# Tuning a minibinder against a MazG catalytic domain

The target was the putative catalytic core domain of a bacterial MazG NTP pyrophosphohydrolase.

Target sequence: MALNHRAIGLANELGELSEIIVKIKKLPINNSKRINIIEELGDMCWYLAGVARFLGQDIKPKKVLQYQIHNASDLHQLITKMAIQIGKITEIIKAATYFGKPINCKELSTAFDKLVFAISYLCKTINVSLEAVLKKNIDKLRIRYPEKFTEEKALNRDRSQERKALSK

Starting binder, 66 residues: MKKEIREFLERKRRSGRISDEVAQLLYQSLFLASTKEREAQDYVKGVVKEAPGLSAEDAKKIISRI

This is the structural model for those sequences.
């Protein structure tokens, strides 16, 4: 149930990220594209958090020991590495859902870790921490889900209730 | 994330105390706390304290285990 939704979501966000990356012809990445990449990585991390929740694992930054993004071609190859891992995650989940096979948690965890590494690598490329990506996504979701997460929206609601009371 | 925190949140979700969206947001936020960086932990504590459906007592229980 929830894992199928997570796999579909990862694939969707990879597509949206790829649409941005394919248009990058040279480095450094301009700020407009950088902002869009951060947004799509955050959305990808939302779906990845669902896989992590199933595995009992955390999303943690991975150390990038050998940073080798020198041109746009290297960046495009990084997207291919992400696609491979998302494909493996989808295959494992599909086998369990439609063929009745037990989830191979070791293989799922390996693909998950390699995907988090590729995400960490892209974060380094655009000079943003994975923590900042996660925080920005969480802040976006807090605004989207109940107005009581934001002080401004709560104040606006209180003013509306005050106006109703005065009109009686 | 500790198994007892995960199970605590699932009980609150199943009981209807927190929505699926709030539960997922809390899971994602608690992953930040695992970095053990002070700023990340302080941020996560704020998210937990403000989460709709968590009592002050429940929020304290989660925060003490971060």
């Amino acid at each position: 149930m929830a894992l199928n939704h997570r796999a579909i979501g990862l694939a969707n966000e990879l597509g949206e990220l790829s649409e941005i990356i394919v248009k990058i012809k040279k480095l450094p990445i301009n700020n407009s594209k950088r902002i869009n990449i951060i947004e799509e990585l955050g959305d990808m991390c939302w779906y990845l958090a669902g896989v992590a929740r199933f595995l009992g694992q955390d999303i943690k930054p991975k150390k990038v020991l050998q940073y080798q993004i020198h041109n746009a071609s290297d960046l495009h190859q990084l997207i291919t590495k992400m696609a491979i891992q998302i494909g493996k995650i989808t295959e494992i989940i599909k086998a369990a859902t439609y063929f009745g096979k037990p989830i191979n948690c070791k293989e799922l965890s390996t693909a998950f870790d390699k995907l988090v590494f590729a995400i960490s690598y892209l974060c380094k490329t655009i000079n943003v921490s994975l923590e900042a990506v996660l925080k920005k996504n969480i802040d976006k979701l807090r605004i989207r889900y109940p107005e009581k997460f934001t002080e401004e929206k709560a104040l606006n609601r209180d003013r509306s209730q005050e106006r109703k009371a005065l009109s009686k | 994330m500790k198994k007892e925190i995960r199970e605590f949140l699932e009980r609150k979700r199943r009981s209807g105390r927190i929505s699926d969206e709030v539960a997922q947001l809390l899971y994602q936020s608690l992953f930040l706390a695992s970095t053990k960086e002070r700023e990340a932990q302080d941020y996560v504590k704020g998210v937990v304290k403000e989460a709709p459906g968590l009592s002050a007592e429940d929020a304290k229980k989660i925060i003490s285990r971060i």

Every structure and outcome below came from a computer's prediction of the complex, and none was measured.

## Round 1: Y43K

The binder's Tyr43, on helix 3, lay against the target's Lys135, Ile138 and Asp139 and hydrogen-bonded to Asp139. With Y43K, the predicted grip on the target loosened sharply.

The model could no longer place the binder reliably. Lysine might have paired with Asp139, but it lacks a broad ring to cover Ile138 and probably brought an unwelcome positive charge near Lys135.

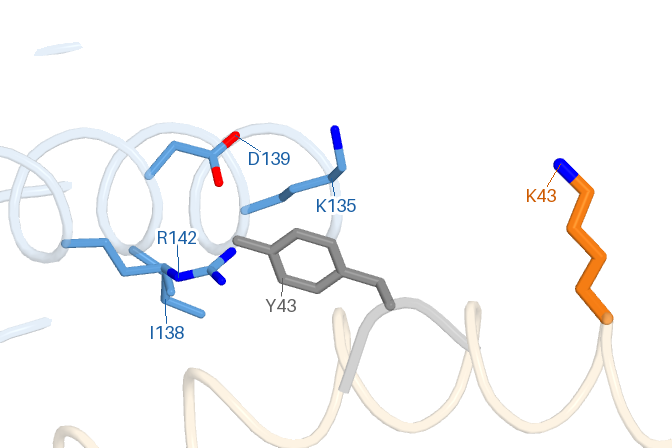
Y43K laid onto the parent's pose by the target's Lys135, Ile138 and Asp139, with the old side chain gray, the new one orange and target residues blue. Each close-up shows one of several predicted models, with close polar atoms joined by dashes; only those that persist from model to model count as bonds in the text.

## Round 2: L32I, Y43H and E50F

Besides Tyr43, this round changed the binder's Leu32, which rested on the target's Glu131, Leu134 and Lys135, and Glu50, which formed a salt bridge with the target's Arg142. The modeled result was a steep regression from the parent.

No dependable complex emerged. Isoleucine branches closer to the backbone than leucine, and histidine is smaller and more polar than tyrosine. Either could have spoiled the fit, but the three mutations could not be judged separately.

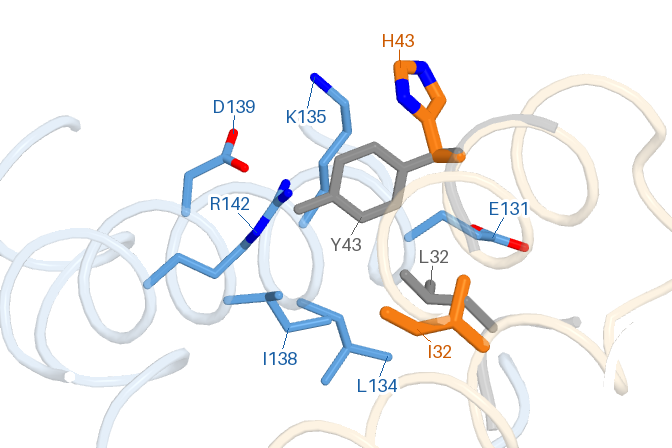
L32I and Y43H laid onto the parent's pose, near the target's Leu134, Lys135 and Asp139.

## Round 3: E10A, E21G and L25K

The binder's Glu10 paired with the target's Arg53, Glu21 touched the target's Tyr145, and Leu25 nestled against the target's Ile138, Leu141 and Arg142. The predicted affinity of the triple mutant trailed the parent's by a wide margin.

Its position on the target was uncertain. Plausible causes included the missing salt bridge, a helix-weakening glycine, and a lysine pushed into a greasy patch beside an arginine.

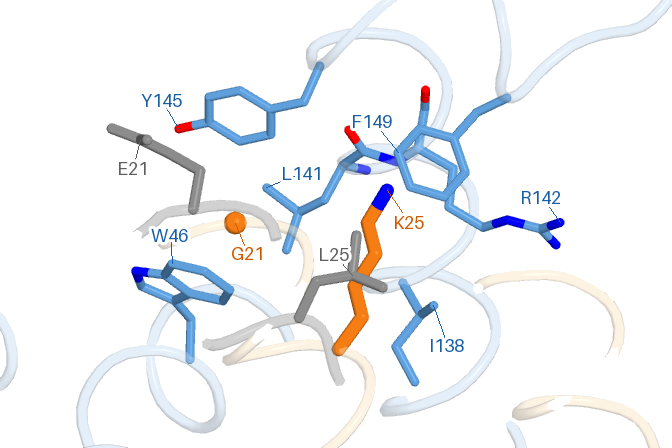
L25K and E21G laid onto the parent's pose, near the target's Ile138, Leu141, Arg142 and Tyr145.

## Round 4: E50N

E50N replaced the helix 3 glutamate that paired with the target's Arg142. In the model it seemed inconsequential for binding, and the parent was kept.

Asn50 leaned on the target's Lys153 instead. The salt bridge was apparently dispensable, as charge pairs often are when water competes for them.

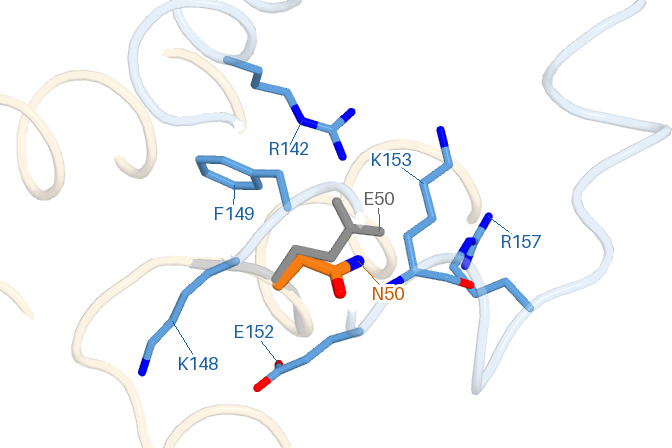
E50N near the target's Arg142 and Lys153, with the old binder laid onto the new pose.

## Round 5: L32Q

The next mutation modeled was L32Q, at the helix 2 leucine touching the target's Glu131, Leu134 and Lys135. It appeared to impair binding severely.

The prediction settled on no trustworthy arrangement. Leucine had probably been shielding Leu134 and the carbon stems of its charged neighbors, a job that suits a polar amide poorly.

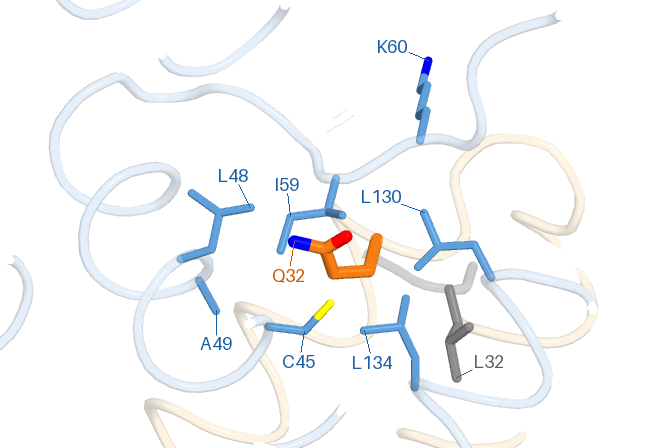
L32Q laid onto the parent's pose, near the target's Ile59, Leu130 and Leu134.

## Round 6: Q28S, L32F and V47F

The binder's Gln28 contacted the target's Trp46, Ala49 and Ile138 and hydrogen-bonded to Asn137. Binder Leu32 sat by the target's Leu134, and binder Val47 by its Arg142. Per the model, changing all three probably did major harm to recognition.

The docking became unreliable. Serine may have left a hollow, or the phenylalanines may have been too bulky.

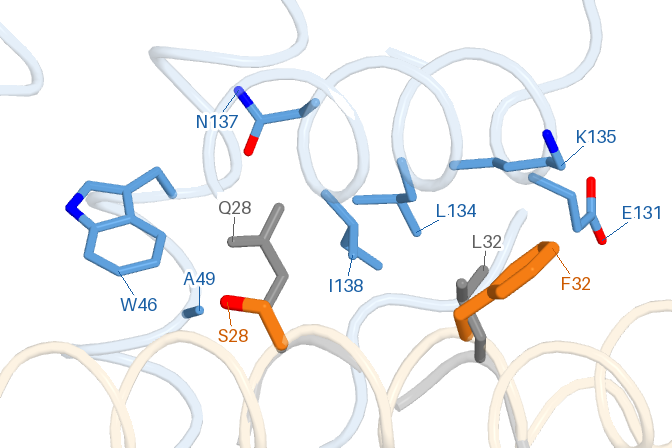
Q28S and L32F among the target's Trp46, Ala49, Leu134 and Ile138.

## Round 7: Q24N

The binder's Gln24, on helix 2, lay against the target's Trp46 and hydrogen-bonded to that residue's backbone and to Arg53. Shortening it by one carbon tightened the predicted grip greatly, and Q24N became the parent.

Asn24 kept those interactions, added a hydrogen bond to the backbone of the target's Gly50, and pressed against Ala49 and Arg53. The binder's Phe31 also reached the target's Lys60 and Leu134, although binder Gln28 lost its hydrogen bond to Asn137. The shorter amide likely fitted the target's backbone better and let helix 2 settle more snugly.

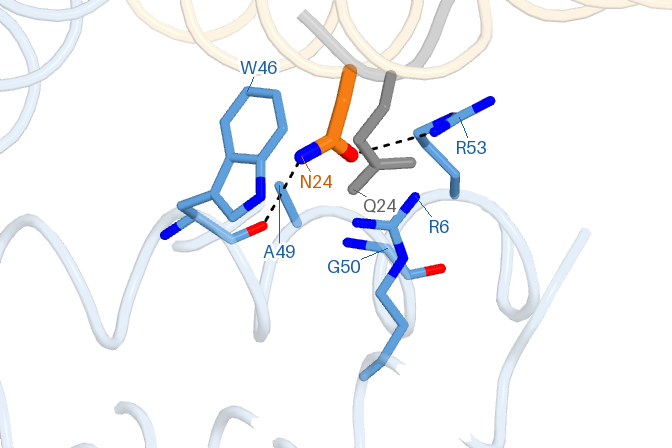
Q24N beside the target's Trp46, Ala49, Gly50 and Arg53.

## Round 8: D20E, G46I and E50N

The binder's Asp20 formed salt bridges with the target's Arg6 and Arg53. Binder Gly46 only grazed the target's Arg142, with which Glu50 was paired. Together, the mutations marked a large predicted step back from the parent.

Glu20 kept both bridges, Ile46 still only grazed Arg142, and Asn50 had no stable partner. The binder's Asn24 lost its packing against Ala49 and Arg53. These modest changes did not readily explain so large a drop.

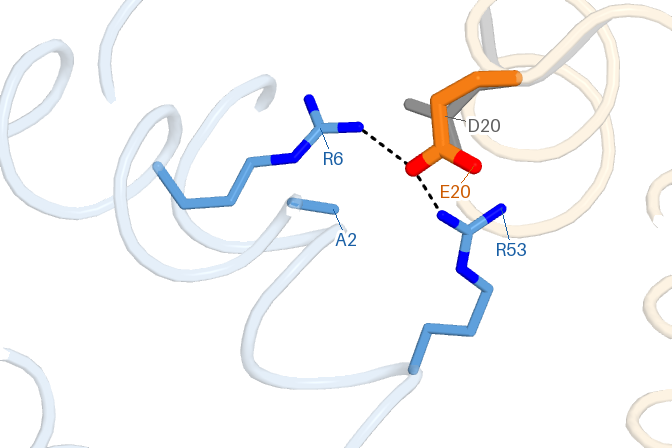
D20E with the target's Arg6 and Arg53.

## Round 9: D20E, Y43F and E50N

The same mutations at the binder's salt-bridging Asp20 and Glu50 were joined by Y43F, at the tyrosine hydrogen-bonded to the target's Asp139. The computed affinity fell short of the parent's.

Phe43 covered the same target residues but could not make the hydrogen bond. Glu20 held its bridges, Asn50 brushed the target's Phe149, and Asn24 again lost some packing. The tyrosine hydroxyl may have mattered, but D20E and E50N had also been in the previous setback, so the blame was unclear.

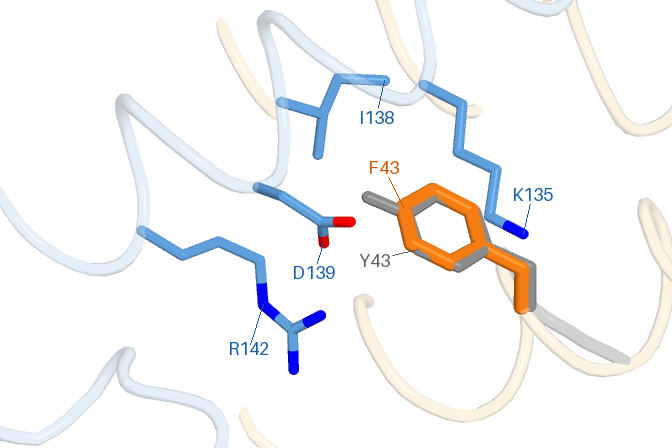
Y43F near the target's Lys135, Ile138 and Asp139, with the old binder laid onto the new pose.

## Round 10: Q28M

In the parent, the binder's Gln28 sat among the target's Trp46, Ala49 and Ile138, now without a hydrogen bond. Q28M seemed favorable to predicted binding and was carried forward.

Met28 kept those contacts and also packed against the target's Asn137. An amide without a partner is costly to bury, so a flexible, nonpolar side chain of similar size probably suited this pocket better.

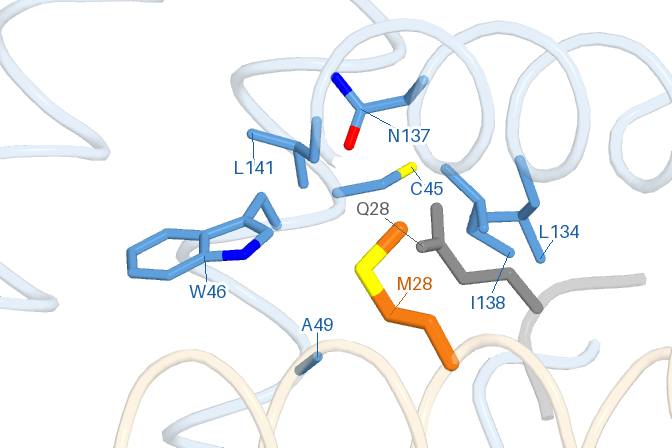
Q28M among the target's Trp46, Ala49, Asn137 and Ile138.

## Round 11: R13Y, N24H and M28Y

The binder's Arg13 sat near the like-charged Arg53 of the target, Asn24 bonded to the target's Trp46, Gly50 and Arg53, and Met28 filled the pocket by Ile138. Modeled with rings at all three positions, the binder appeared to bind far more weakly.

Tyr13 hardly reached the target. Tyr28 made extensive contacts, including hydrogen bonds to the target's Asn137 and Gly42 backbone, but His24 lost the bonds to Gly50 and Arg53. The binder's Leu25 also traded Ile138 for Trp46. The larger rings may have displaced helix 2, and the added contacts did not rescue the design.

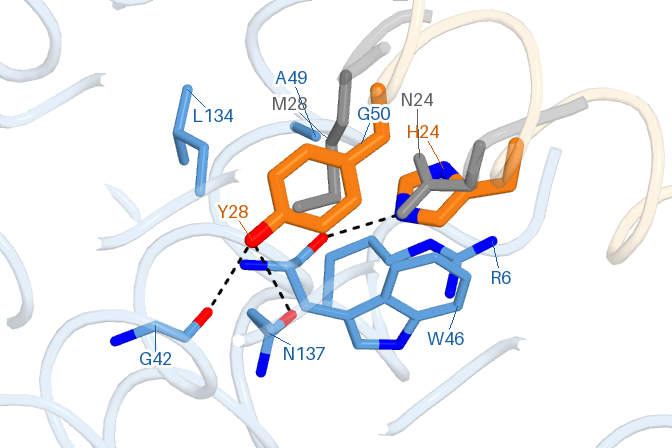
M28Y and N24H near the target's Gly42, Trp46, Gly50 and Asn137.

## Round 12: N24Y

N24Y alone replaced the asparagine bonded to the target's Arg53 and to the backbone of Trp46 and Gly50. According to the model, it probably impaired recognition badly.

No convincing binding mode remained. With asparagine outperforming glutamine and tyrosine faring so poorly, the site seemed to require a compact polar group.

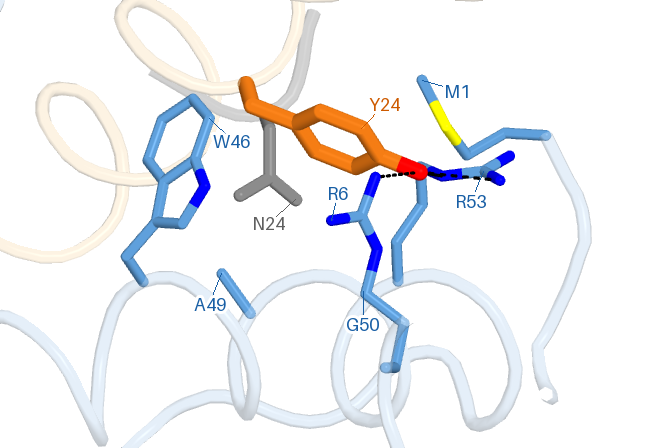
N24Y by the target's Trp46, Gly50 and Arg53.

## Round 13: E57N

The binder's Glu57, on helix 4, had no lasting contact with the target. The predicted grip of the E57N variant neither tightened nor loosened, so the parent stayed.

Asn57 found no partner either, presumably because the position lay outside the interface.

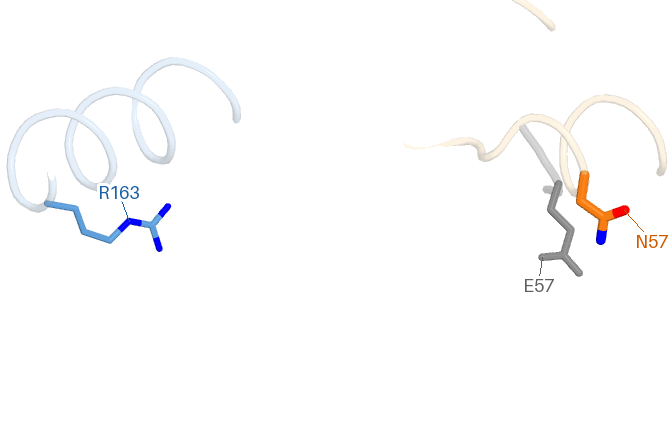
E57N with the target's Arg163.

## Round 14: M1S, A23I and M28R

The binder's Met1 made a backbone hydrogen bond to the target's Asp58, Ala23 skimmed the target's Arg53, and Met28 occupied the pocket between the target's Trp46 and Ile138. The computed outcome was a major regression.

The model could not dock this variant with any certainty. Burying arginine's charge in a largely nonpolar pocket was the likeliest cause, though it was not tested alone.

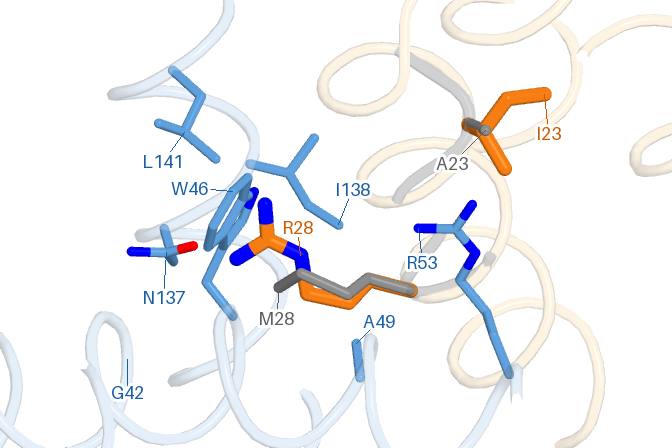
M28R and A23I laid onto the parent's pose, near the target's Trp46, Arg53 and Ile138.

## Round 15: D20E

This time the binder's Asp20, partner to the target's Arg6 and Arg53, was changed by itself. The predicted affinity roughly equaled the parent's, and the mutation was not kept.

Glu20 preserved both salt bridges, suggesting that either acid could serve. The binder's Glu21 slipped off the target's Trp46, and Asn24 lost the same packing as in rounds 8 and 9, so that loss alone probably did not explain those setbacks.

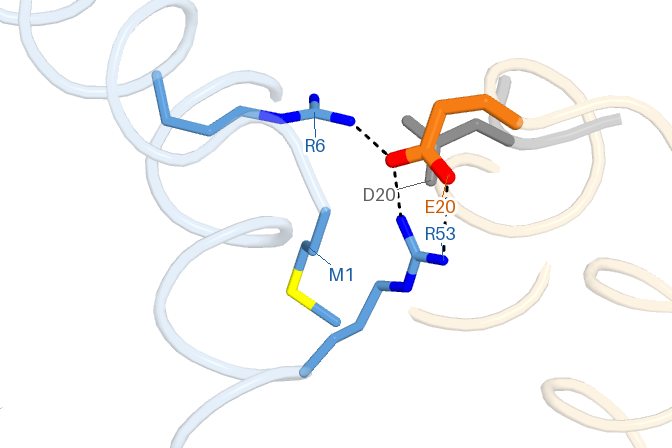
D20E alongside the target's Arg6 and Arg53.

## Round 16: G46I

The binder's Gly46 lay just within reach of the target's Arg142. Placed in the parent, G46I seemed to make no difference to predicted binding and was left out.

Ile46 made the same glancing contact. Each mutation from round 8 had now been neutral alone, though on different parents, hinting that the damage came from combining them.

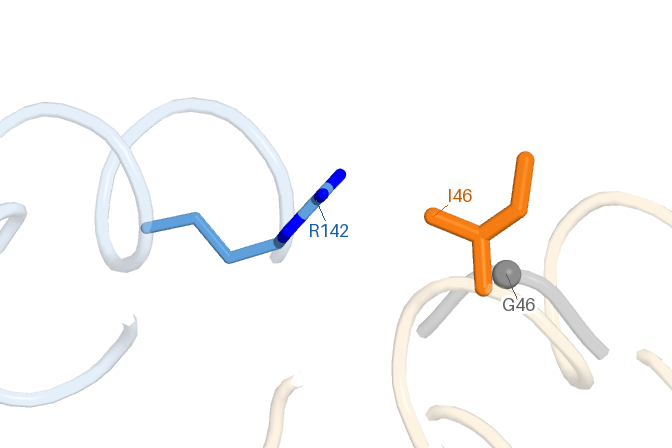
G46I near the target's Arg142.

## Round 17: L54M

The binder's Leu54, in a loop, made no consistent contact with the target. When modeled, L54M appeared to leave binding unaffected, and the parent stood.

Met54 also stayed clear of the target, so this conservative swap probably had little to act on.

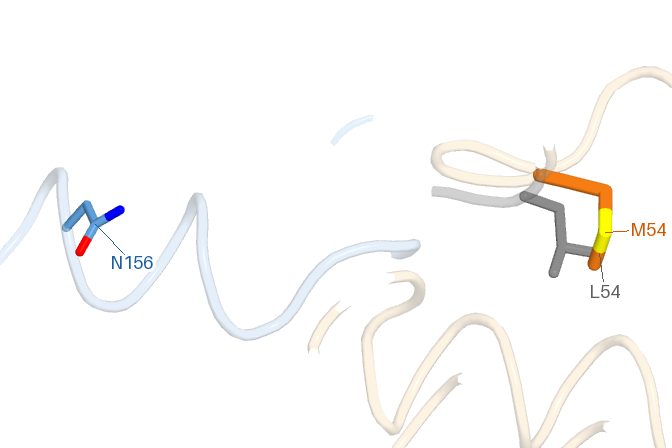
L54M with the target's Asn156.

## Round 18: E21K, L25V and E50W

In the parent, Glu21 touched the target's Trp46, Leu25 lay on the target's Ile138 and Leu141, and Glu50 paired with its Arg142. Per the model, these mutations probably weakened recognition.

Lys21 only brushed Trp46 and Tyr145, Val25 kept Leu141 but lost Ile138, and Trp50 rested on Arg142 without a salt bridge. Asn24 lost some packing too. Valine may have been too short for its patch, though the charge reversal at position 21 could also have contributed.

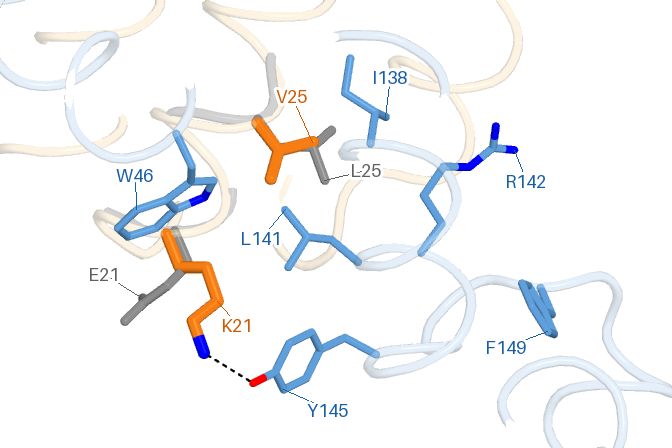
L25V and E21K near the target's Trp46, Ile138, Leu141 and Tyr145.

## Round 19: V22Q, A40M and E50N

The binder's Val22 and Ala40 had no regular contact with the target, while Glu50 paired with the target's Arg142. The triple mutant's predicted grip tightened, and it replaced the parent.

Gln22 hydrogen-bonded to the backbone of the target's Lys148 and touched Phe149. Met40 reached the target's Lys135, and Asn50 formed a backbone-to-backbone hydrogen bond with the target's Glu151. The binder's Leu25, Met28 and Pro52 also gained contacts, while Asn24 lost Ala49. The longer side chains plausibly widened the interface, but no single mutation could take the credit.

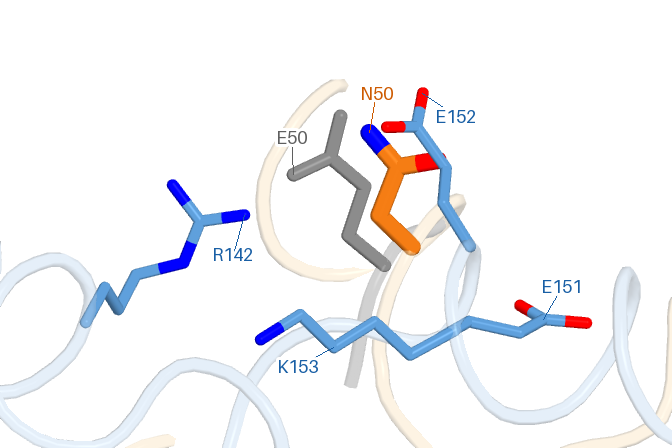
E50N near the target's Arg142 and Glu151.

## What this target wants from a binder

The best design came from round 19 and carried V22Q, Q24N, Q28M, A40M and E50N. It formed a confidently modeled complex and was predicted to bind far better than the starting design.

Final binder: MKKEIREFLERKRRSGRISDEQANLLYMSLFLASTKEREMQDYVKGVVKNAPGLSAEDAKKIISRI

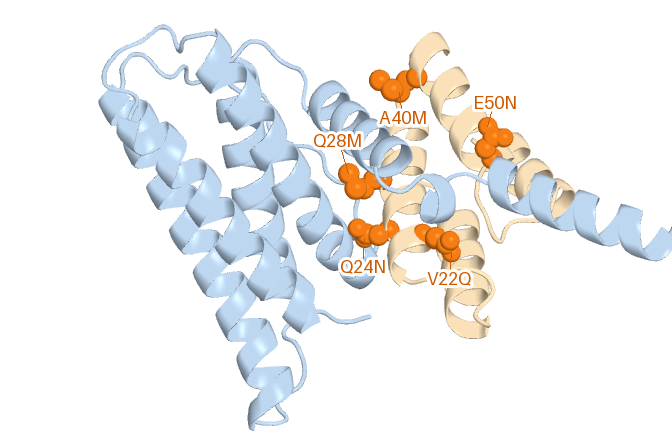
The final complex, with the target pale blue, the binder pale orange and the mutated side chains as orange spheres.

The predictions favored an interface built around the binder's helix 2. Position 24 did best with a short amide bonded to the target's Arg53 and the backbone of Trp46 and Gly50. Position 28 preferred flexible, nonpolar methionine between the target's Trp46 and Ile138. Leu25, Phe31 and Leu32 extended that hydrophobic face across the target's Ile138, Leu141 and Leu134, and on helix 3, Tyr43 supplied a ring for Ile138 and a hydroxyl for Asp139.

Around this core, the favored design kept acids at binder positions 10 and 20, facing the target's Arg53 and Arg6. Gln22, Met40 and Asn50 helped as a group at the edges, while single swaps at binder positions 46, 50, 54 and 57 changed little.

The predictions argued most directly against a bulky ring at binder position 24, a polar amide at 32 and lysine at 43. Less directly, they warned against positive charges at 25 or 28, and against assuming that individually harmless mutations stay harmless together.